The starting design is a 115-residue nanobody set against a titin-like protein from Neoptera.

Target sequence: MANISVSAPEIQEVLPKVTPLKDIVVNEGQPAAFRAQVTGKPVPKVSWYREGALIPTSPDFQMSFEGTTASLVLNTTYEEDSGLFTLRAVNSAGQVESTARLTVKSKD

Starting nanobody: QVQLVESGGGLVQAGGSLRLSCAASGFTSSIKSTAWYRQAPGKEREWVAAIRSRDGVTKYADSVKGRFTISRDNAKNTVYLQMNSLKPEDTAVYYCYVYSGNFYWGQGTQVTVSA

Here is the predicted structure of the unmutated complex.
Amino acid sequence: MANISVSAPEIQEVLPKVTPLKDIVVNEGQPAAFRAQVTGKPVPKVSWYREGALIPTSPDFQMSFEGTTASLVLNTTYEEDSGLFTLRAVNSAGQVESTARLTVKSKD
Amino acid sequence: QVQLVESGGGLVQAGGSLRLSCAASGFTSSIKSTAWYRQAPGKEREWVAAIRSRDGVTKYADSVKGRFTISRDNAKNTVYLQMNSLKPEDTAVYYCYVYSGNFYWGQGTQVTVSA
Repeated sequence: MANISVSAPEIQEVLPKVTPLKDIVVNEGQPAAFRAQVTGKPVPKVSWYREGALIPTSPDFQMSFEGTTASLVLNTTYEEDSGLFTLRAVNSAGQVESTARLTVKSKD
Repeated sequence: QVQLVESGGGLVQAGGSLRLSCAASGFTSSIKSTAWYRQAPGKEREWVAAIRSRDGVTKYADSVKGRFTISRDNAKNTVYLQMNSLKPEDTAVYYCYVYSGNFYWGQGTQVTVSA
């Protein structure tokens, strides 16, 4: 017997979830990397900010999102890189952010 | 006040060359890197080339490797983009960018490459 009422629910959207970023302290010239697990349905879009400004894609700030891992890598740090870094994850269900501080200590 | 002034844009036939200049002034912090980006109509701004001030290391987007060369004149605080073998696909507004603890952008210069 076939059911005549098909009320399939829409696939539920899941609000993004981001593991908290951790503060980083490095000496100038050392690399630094922020990593977080990002999940949600649909798969979220991620963006990275420094002190409230969207970080442009460049050799200085290498960003990736592979599988569930969002990464921001600075291959070589300068003291002026110090500041607050924010990961924002957004999908149709909403957005979530995590913020952490990078401290780059001068060589002297 | 910080200023980034681009110049050298224009109209050129495919296969031609242009040299863009970006003069930087008013920075109170050390410039860490300088780059060129471009934005074609209806597209996102994309990175083209960069030069790191500390060691002069250059990097290029794949689409421009072998055709574009970024260089810097420290005495004039000016960065250049030499664009050779231009293609219609290179048509865009070209923006100078400086990283000096914050992100700074010039107002852009138009490059138009006709077939």

All the structures and binding outcomes here are computed, and none has been measured. Numbering runs sequentially along each chain, not by an antibody scheme.

The nanobody grips a target loop around P56 and P59. Its Y37, Y97, F103 and W105 surround the first proline, while its W47, A50 and K59 meet the second. Its S33 hydrogen-bonds to target D60, and its K32 and Y99 reach E80 and D81 in a short acidic helix of the target. Each mutant is made from the running best, initially this design.

## Mutant 1: positions 54 and 99

What happens with R to K at position 54 and Y to R at position 99? Predicted affinity falls sharply, and no reliable pose emerges. Binder R54 had a salt bridge to target E28, while Y99 lay against target F61 and hydrogen-bonded to D81. Lysine keeps the charge, so the lost ring is the likelier cause.

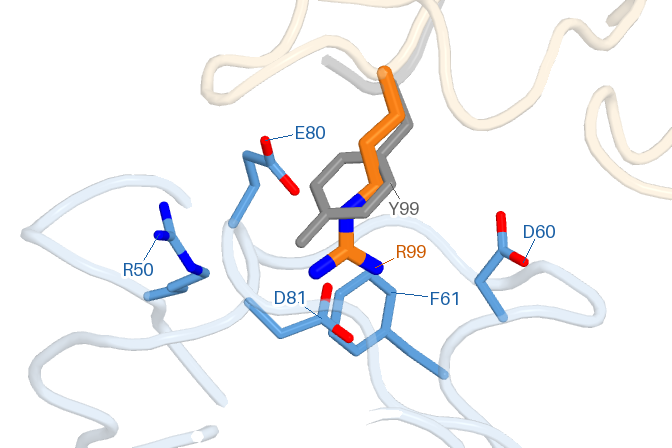
Y (gray) to R (orange) at position 99, overlaid on the earlier pose, with target residues including F61 and D81 in blue. Here and below, any dashes link polar atoms that lie close in one sampled model; the discussion ignores those that don't recur across predictions.

## Mutant 2: positions 33, 99 and 103

How about S to G at position 33, Y to R at position 99 and F to L at position 103? This is a far poorer predicted binder, with no dependable placement. It gives up the hydroxyl facing target D60 and two rings that touched target F61.

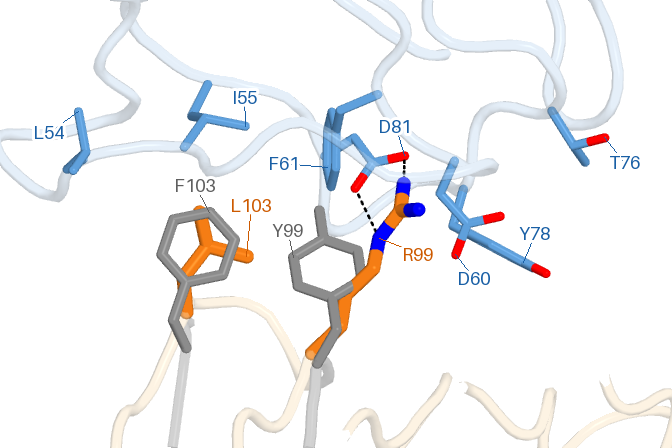
Y to R at position 99 and F to L at position 103, near target I55, F61 and D81.

## Mutant 3: positions 50 and 101

What do A to W at position 50 and G to D at position 101 do? They are expected to enhance affinity greatly, and both enter the running best. Alanine touched only target P59, whereas tryptophan covers P59 and D60 and hydrogen-bonds to the latter. Binder W47 also gains target T57 and S58. Position 101 simply keeps its backbone hydrogen bond to target R50, which suggests, without proving, that the tryptophan matters more.

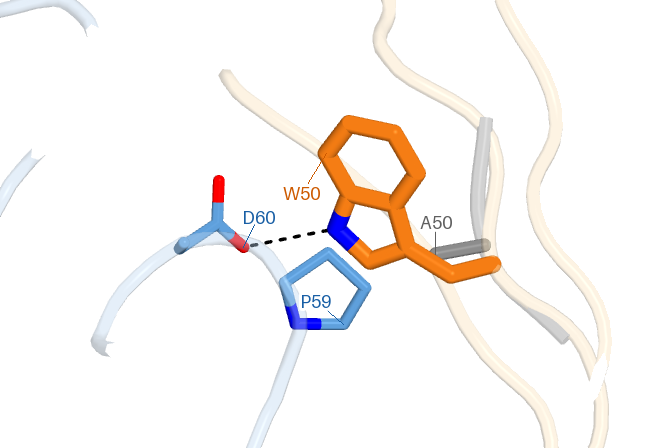
A to W at position 50, beside target P59 and D60.

## Mutant 4: positions 101 to 103

What follows from D to R at position 101, N to G at position 102 and F to E at position 103? Predicted affinity is about level, so the running best stands. F103 filled a largely nonpolar patch formed by target R50, A53, L54, I55, P56 and F61, which glutamate only skims. New salt bridges, from binder R101 to target E79 and binder K32 to target D60, may offset that loss.

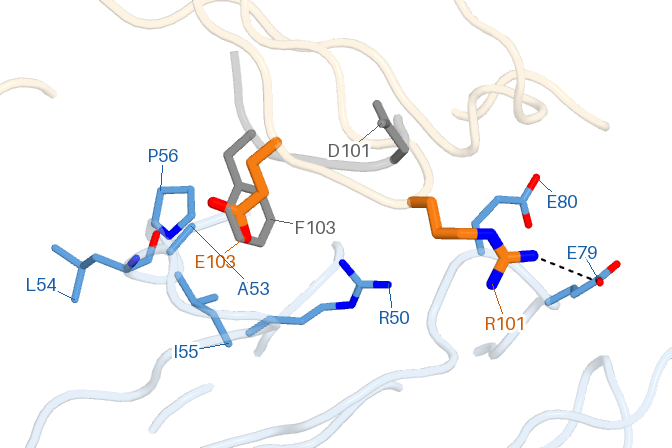
F to E at position 103 and D to R at position 101, with target R50, P56 and E79.

## Mutant 5: positions 50 and 102

And W to S at position 50 with N to Y at position 102? The pair is computed to be strongly unfavorable. Serine hardly reaches target P59 and loses the bond to D60. Position 102 is marginal before and after, so the missing tryptophan probably explains more.

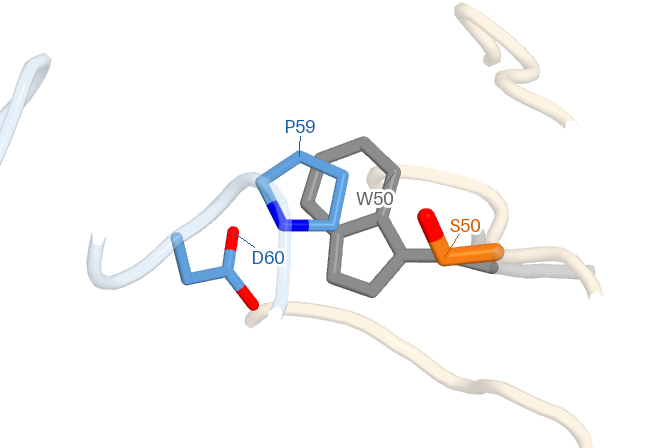
W to S at position 50, beside target P59 and D60.

## Mutant 6: positions 54 and 99

How do R to L at position 54 and Y to V at position 99 fare? Predicted affinity drops steeply, and the pose becomes uncertain. Binder R54 had rested on target Y78. Short, branched valine presumably cannot span target D60, F61 and D81 as tyrosine did.

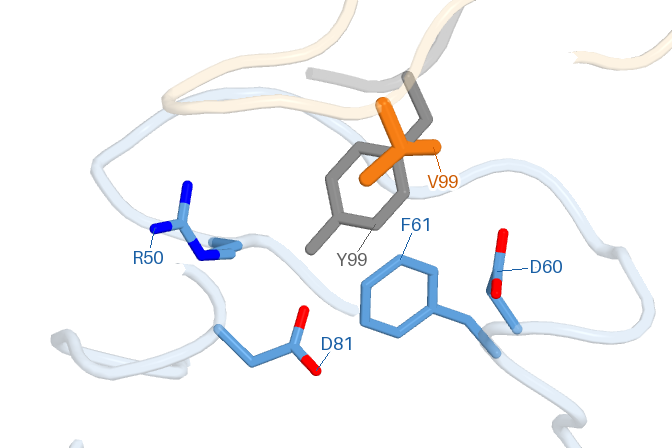
Y to V at position 99, with target D60, F61 and D81.

## Mutant 7: positions 50 and 99

What about W to A at position 50 and Y to N at position 99? They are expected to reduce affinity severely. There is no trustworthy pose to inspect, but two rings that lay against target D60 are gone.

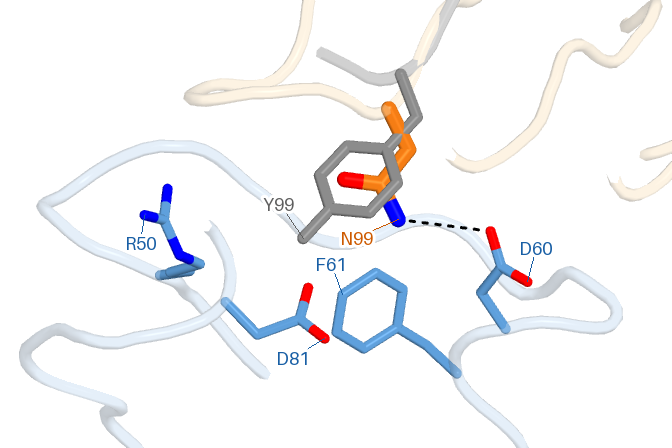
Y to N at position 99, near target R50, D60, F61 and D81.

## Mutant 8: positions 97 and 103

Where do Y to W at position 97 and F to V at position 103 lead? To a poorer predicted binder. The larger W97 adds target S58 and F61 to its contact with P56, but valine holds only A53 and F61 of the nonpolar patch. Extra bulk nearby apparently cannot replace the phenylalanine.

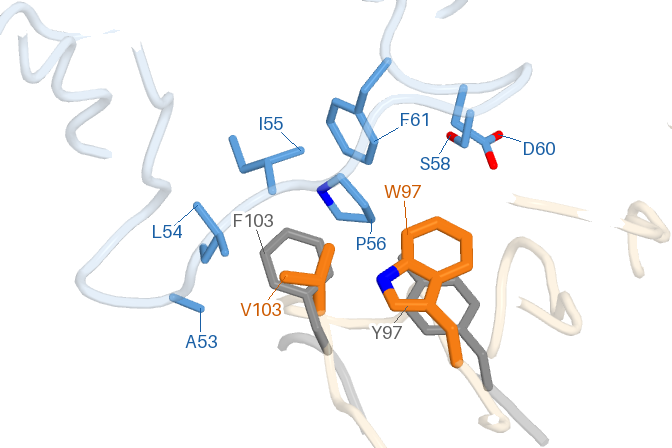
F to V at position 103 and Y to W at position 97, with target A53, P56, S58 and F61.

## Mutant 9: positions 54, 101 and 102

What comes of R to F at position 54, D to W at position 101 and N to G at position 102? Predicted affinity rises, and all three are carried forward. W101 keeps the backbone bond to target R50 and now also lies against R50 and E51. F54 only grazes target Y78 and G102 makes no lasting contact, so the tryptophan's broad face is a plausible contributor, though it is not tested alone.

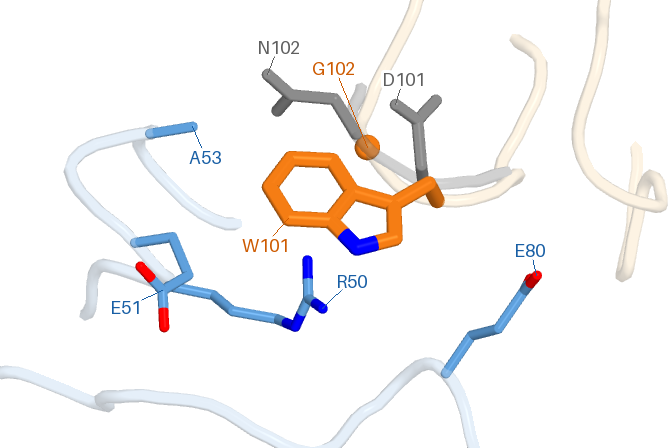
D to W at position 101 and N to G at position 102, near target R50, E51 and A53.

## Mutant 10: positions 33 and 103

What is the effect of S to A at position 33 and F to S at position 103? It is computed to be highly unfavorable. Alanine has no hydroxyl to offer target D60, and S103 leaves the nonpolar patch nearly bare. Binder W101 also loses its bond to target R50.

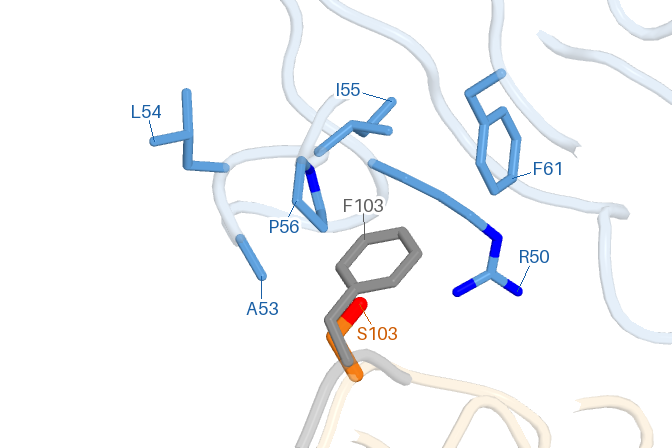
F to S at position 103, with target I55, P56 and F61.

## Mutant 11: positions 101 and 103

How does the design take W to R at position 101 and F to D at position 103? It becomes a much poorer predicted binder. R101 keeps the backbone bond but shifts its packing to target E80, and aspartate merely brushes the patch. Unlike in mutant 4, no salt bridge to target E79 appears, perhaps leaving the loss uncompensated.

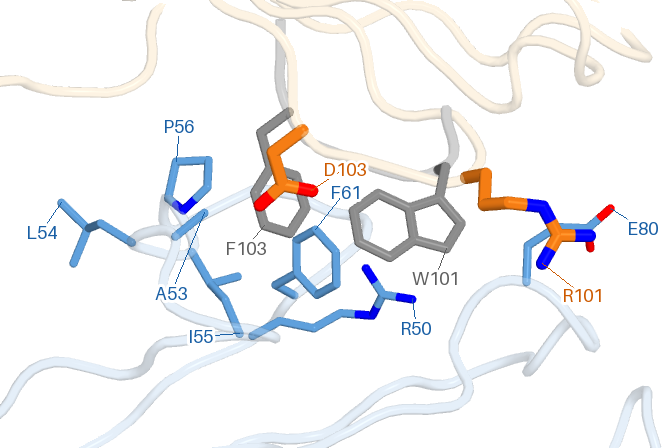
F to D at position 103 and W to R at position 101, near target R50, I55 and E80.

## Mutant 12: positions 54, 101 and 103

What about F to L at position 54, W to L at position 101 and F to V at position 103? Predicted affinity falls a long way. L54 has no stable partner, L101 trades target R50 and E51 for E80, and V103 retains only target P56. Hydrophobicity without the rings' size and shape seems insufficient.

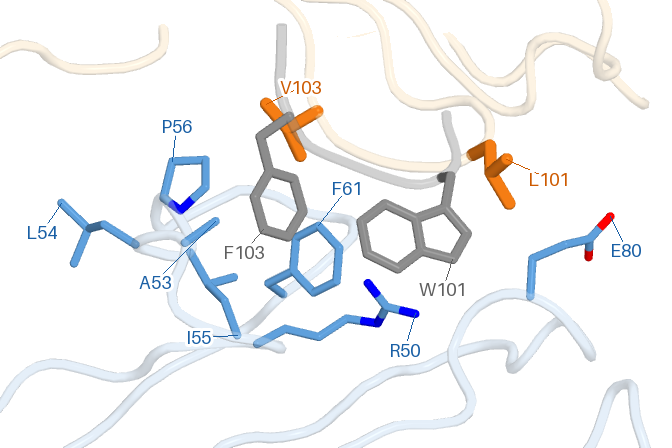
F to V at position 103 and W to L at position 101, with target R50, P56 and E80.

## Mutant 13: positions 33 and 99

What do S to V at position 33 and Y to W at position 99 bring? They are expected to reduce affinity greatly. Valine forfeits the hydrogen bond to target D60. W99 still bonds to target D81 but leaves D60, F61 and Y78, and its bulk may be why binder W101 loses hold of target R50.

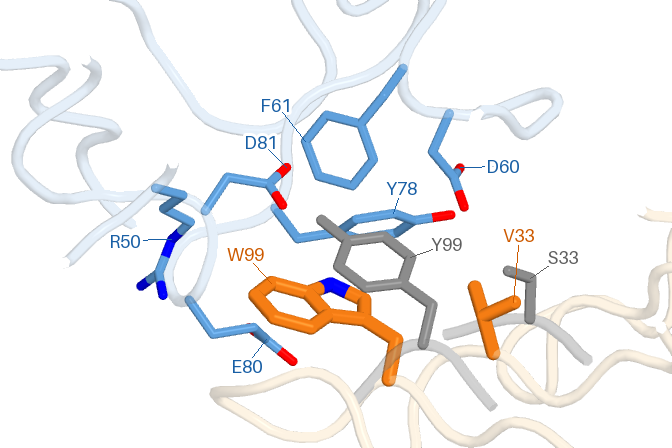
Y to W at position 99 and S to V at position 33, near target R50, D60 and D81.

## Mutant 14: positions 32 and 103

And K to Y at position 32 with F to T at position 103? The combination is computed to be very unfavorable. A hydrogen bond replaces lysine's salt bridge to target E80, threonine fails to engage the nonpolar patch, and binder W101 again parts from target R50.

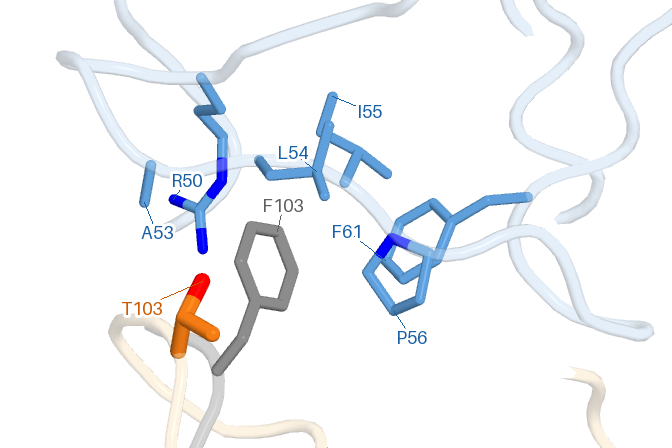
F to T at position 103, with target R50, P56 and F61.

## Mutant 15: positions 30, 54 and 97

How do S to Y at position 30, F to V at position 54 and Y to F at position 97 play out? Predicted affinity falls heavily. F97 still meets target P56, and the other two positions lose only faint contacts, which explains little. The cost may be indirect, since binder K32 loses its salt bridge to target E80 and binder Y99 separates from target Y78.

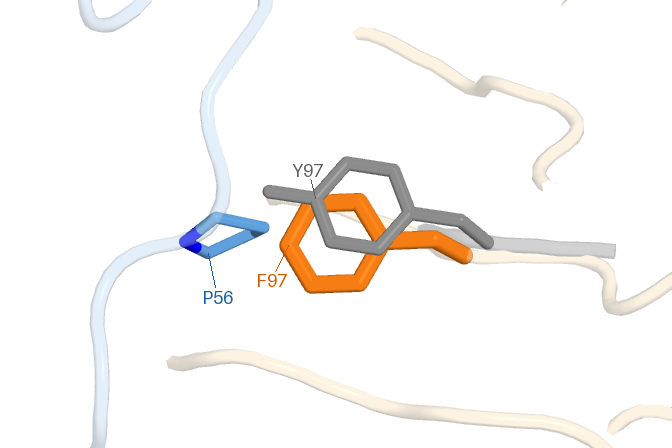
Y to F at position 97, beside target P56.

## Mutant 16: positions 54 and 99

What happens with F to Y at position 54 and Y to F at position 99? This is a better predicted binder and becomes the running best. Y54 settles against target Y78 and E80, hydrogen-bonding to the glutamate. F99 gives up the bond to target D81 but nestles among R50, F61, E80 and D81, so that bond appears dispensable here. Binder K32 moves its salt bridge from target E80 to D60.

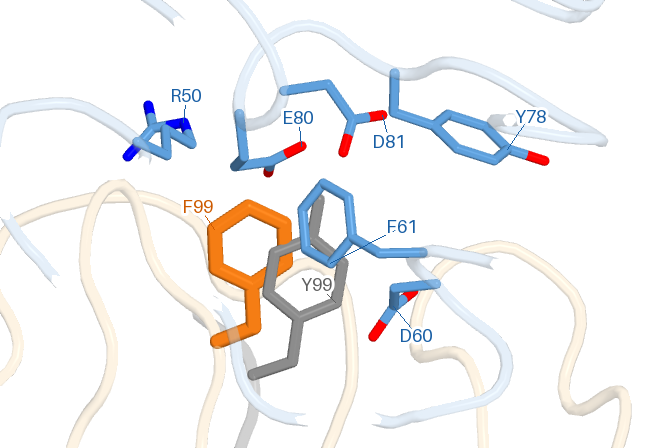
Y to F at position 99, with target R50, F61, E80 and D81.

## What the target asks of a binder

Mutant 16 is the best overall, a far better predicted binder than the start, with a confidently modelled interface. It differs from the start by W50, Y54, F99, W101 and G102.

Final nanobody: QVQLVESGGGLVQAGGSLRLSCAASGFTSSIKSTAWYRQAPGKEREWVAWIRSYDGVTKYADSVKGRFTISRDNAKNTVYLQMNSLKPEDTAVYYCYVFSWGFYWGQGTQVTVSA

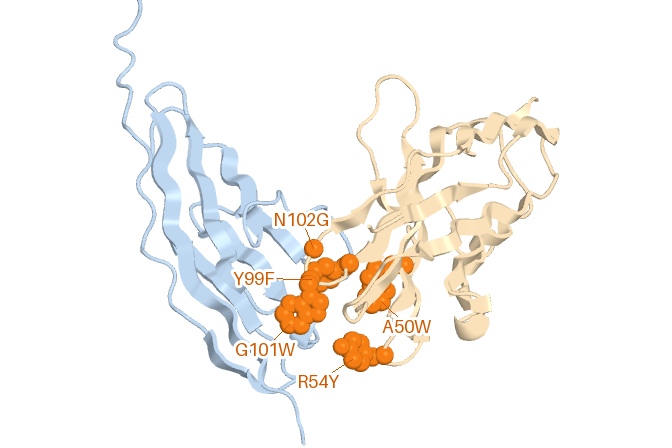
The final complex, with the target pale blue, the binder pale orange and side chains that differ from the start as orange spheres.

The predictions favor aromatic side chains around the target's loop, where rings can lie flat against proline: binder Y37, Y97, F103 and W105 at target P56, and binder W47 and W50 at target P59. They also favor tryptophan at position 101 and a six-membered ring at position 99, beside target F61. The target's acidic D60 and E79 to D81 are best met by hydrogen-bond donors and positive charge, supplied by binder S30, K32, S33, W50 and Y54.

Because the changes always came in groups, these preferences are inferences. They argue against shrinking W50, removing the hydroxyl of S33, or putting a nonaromatic residue or tryptophan at position 99. F103 is also worth keeping: every mutant that replaced it lost predicted affinity, except one that gained salt bridges elsewhere and only broke even.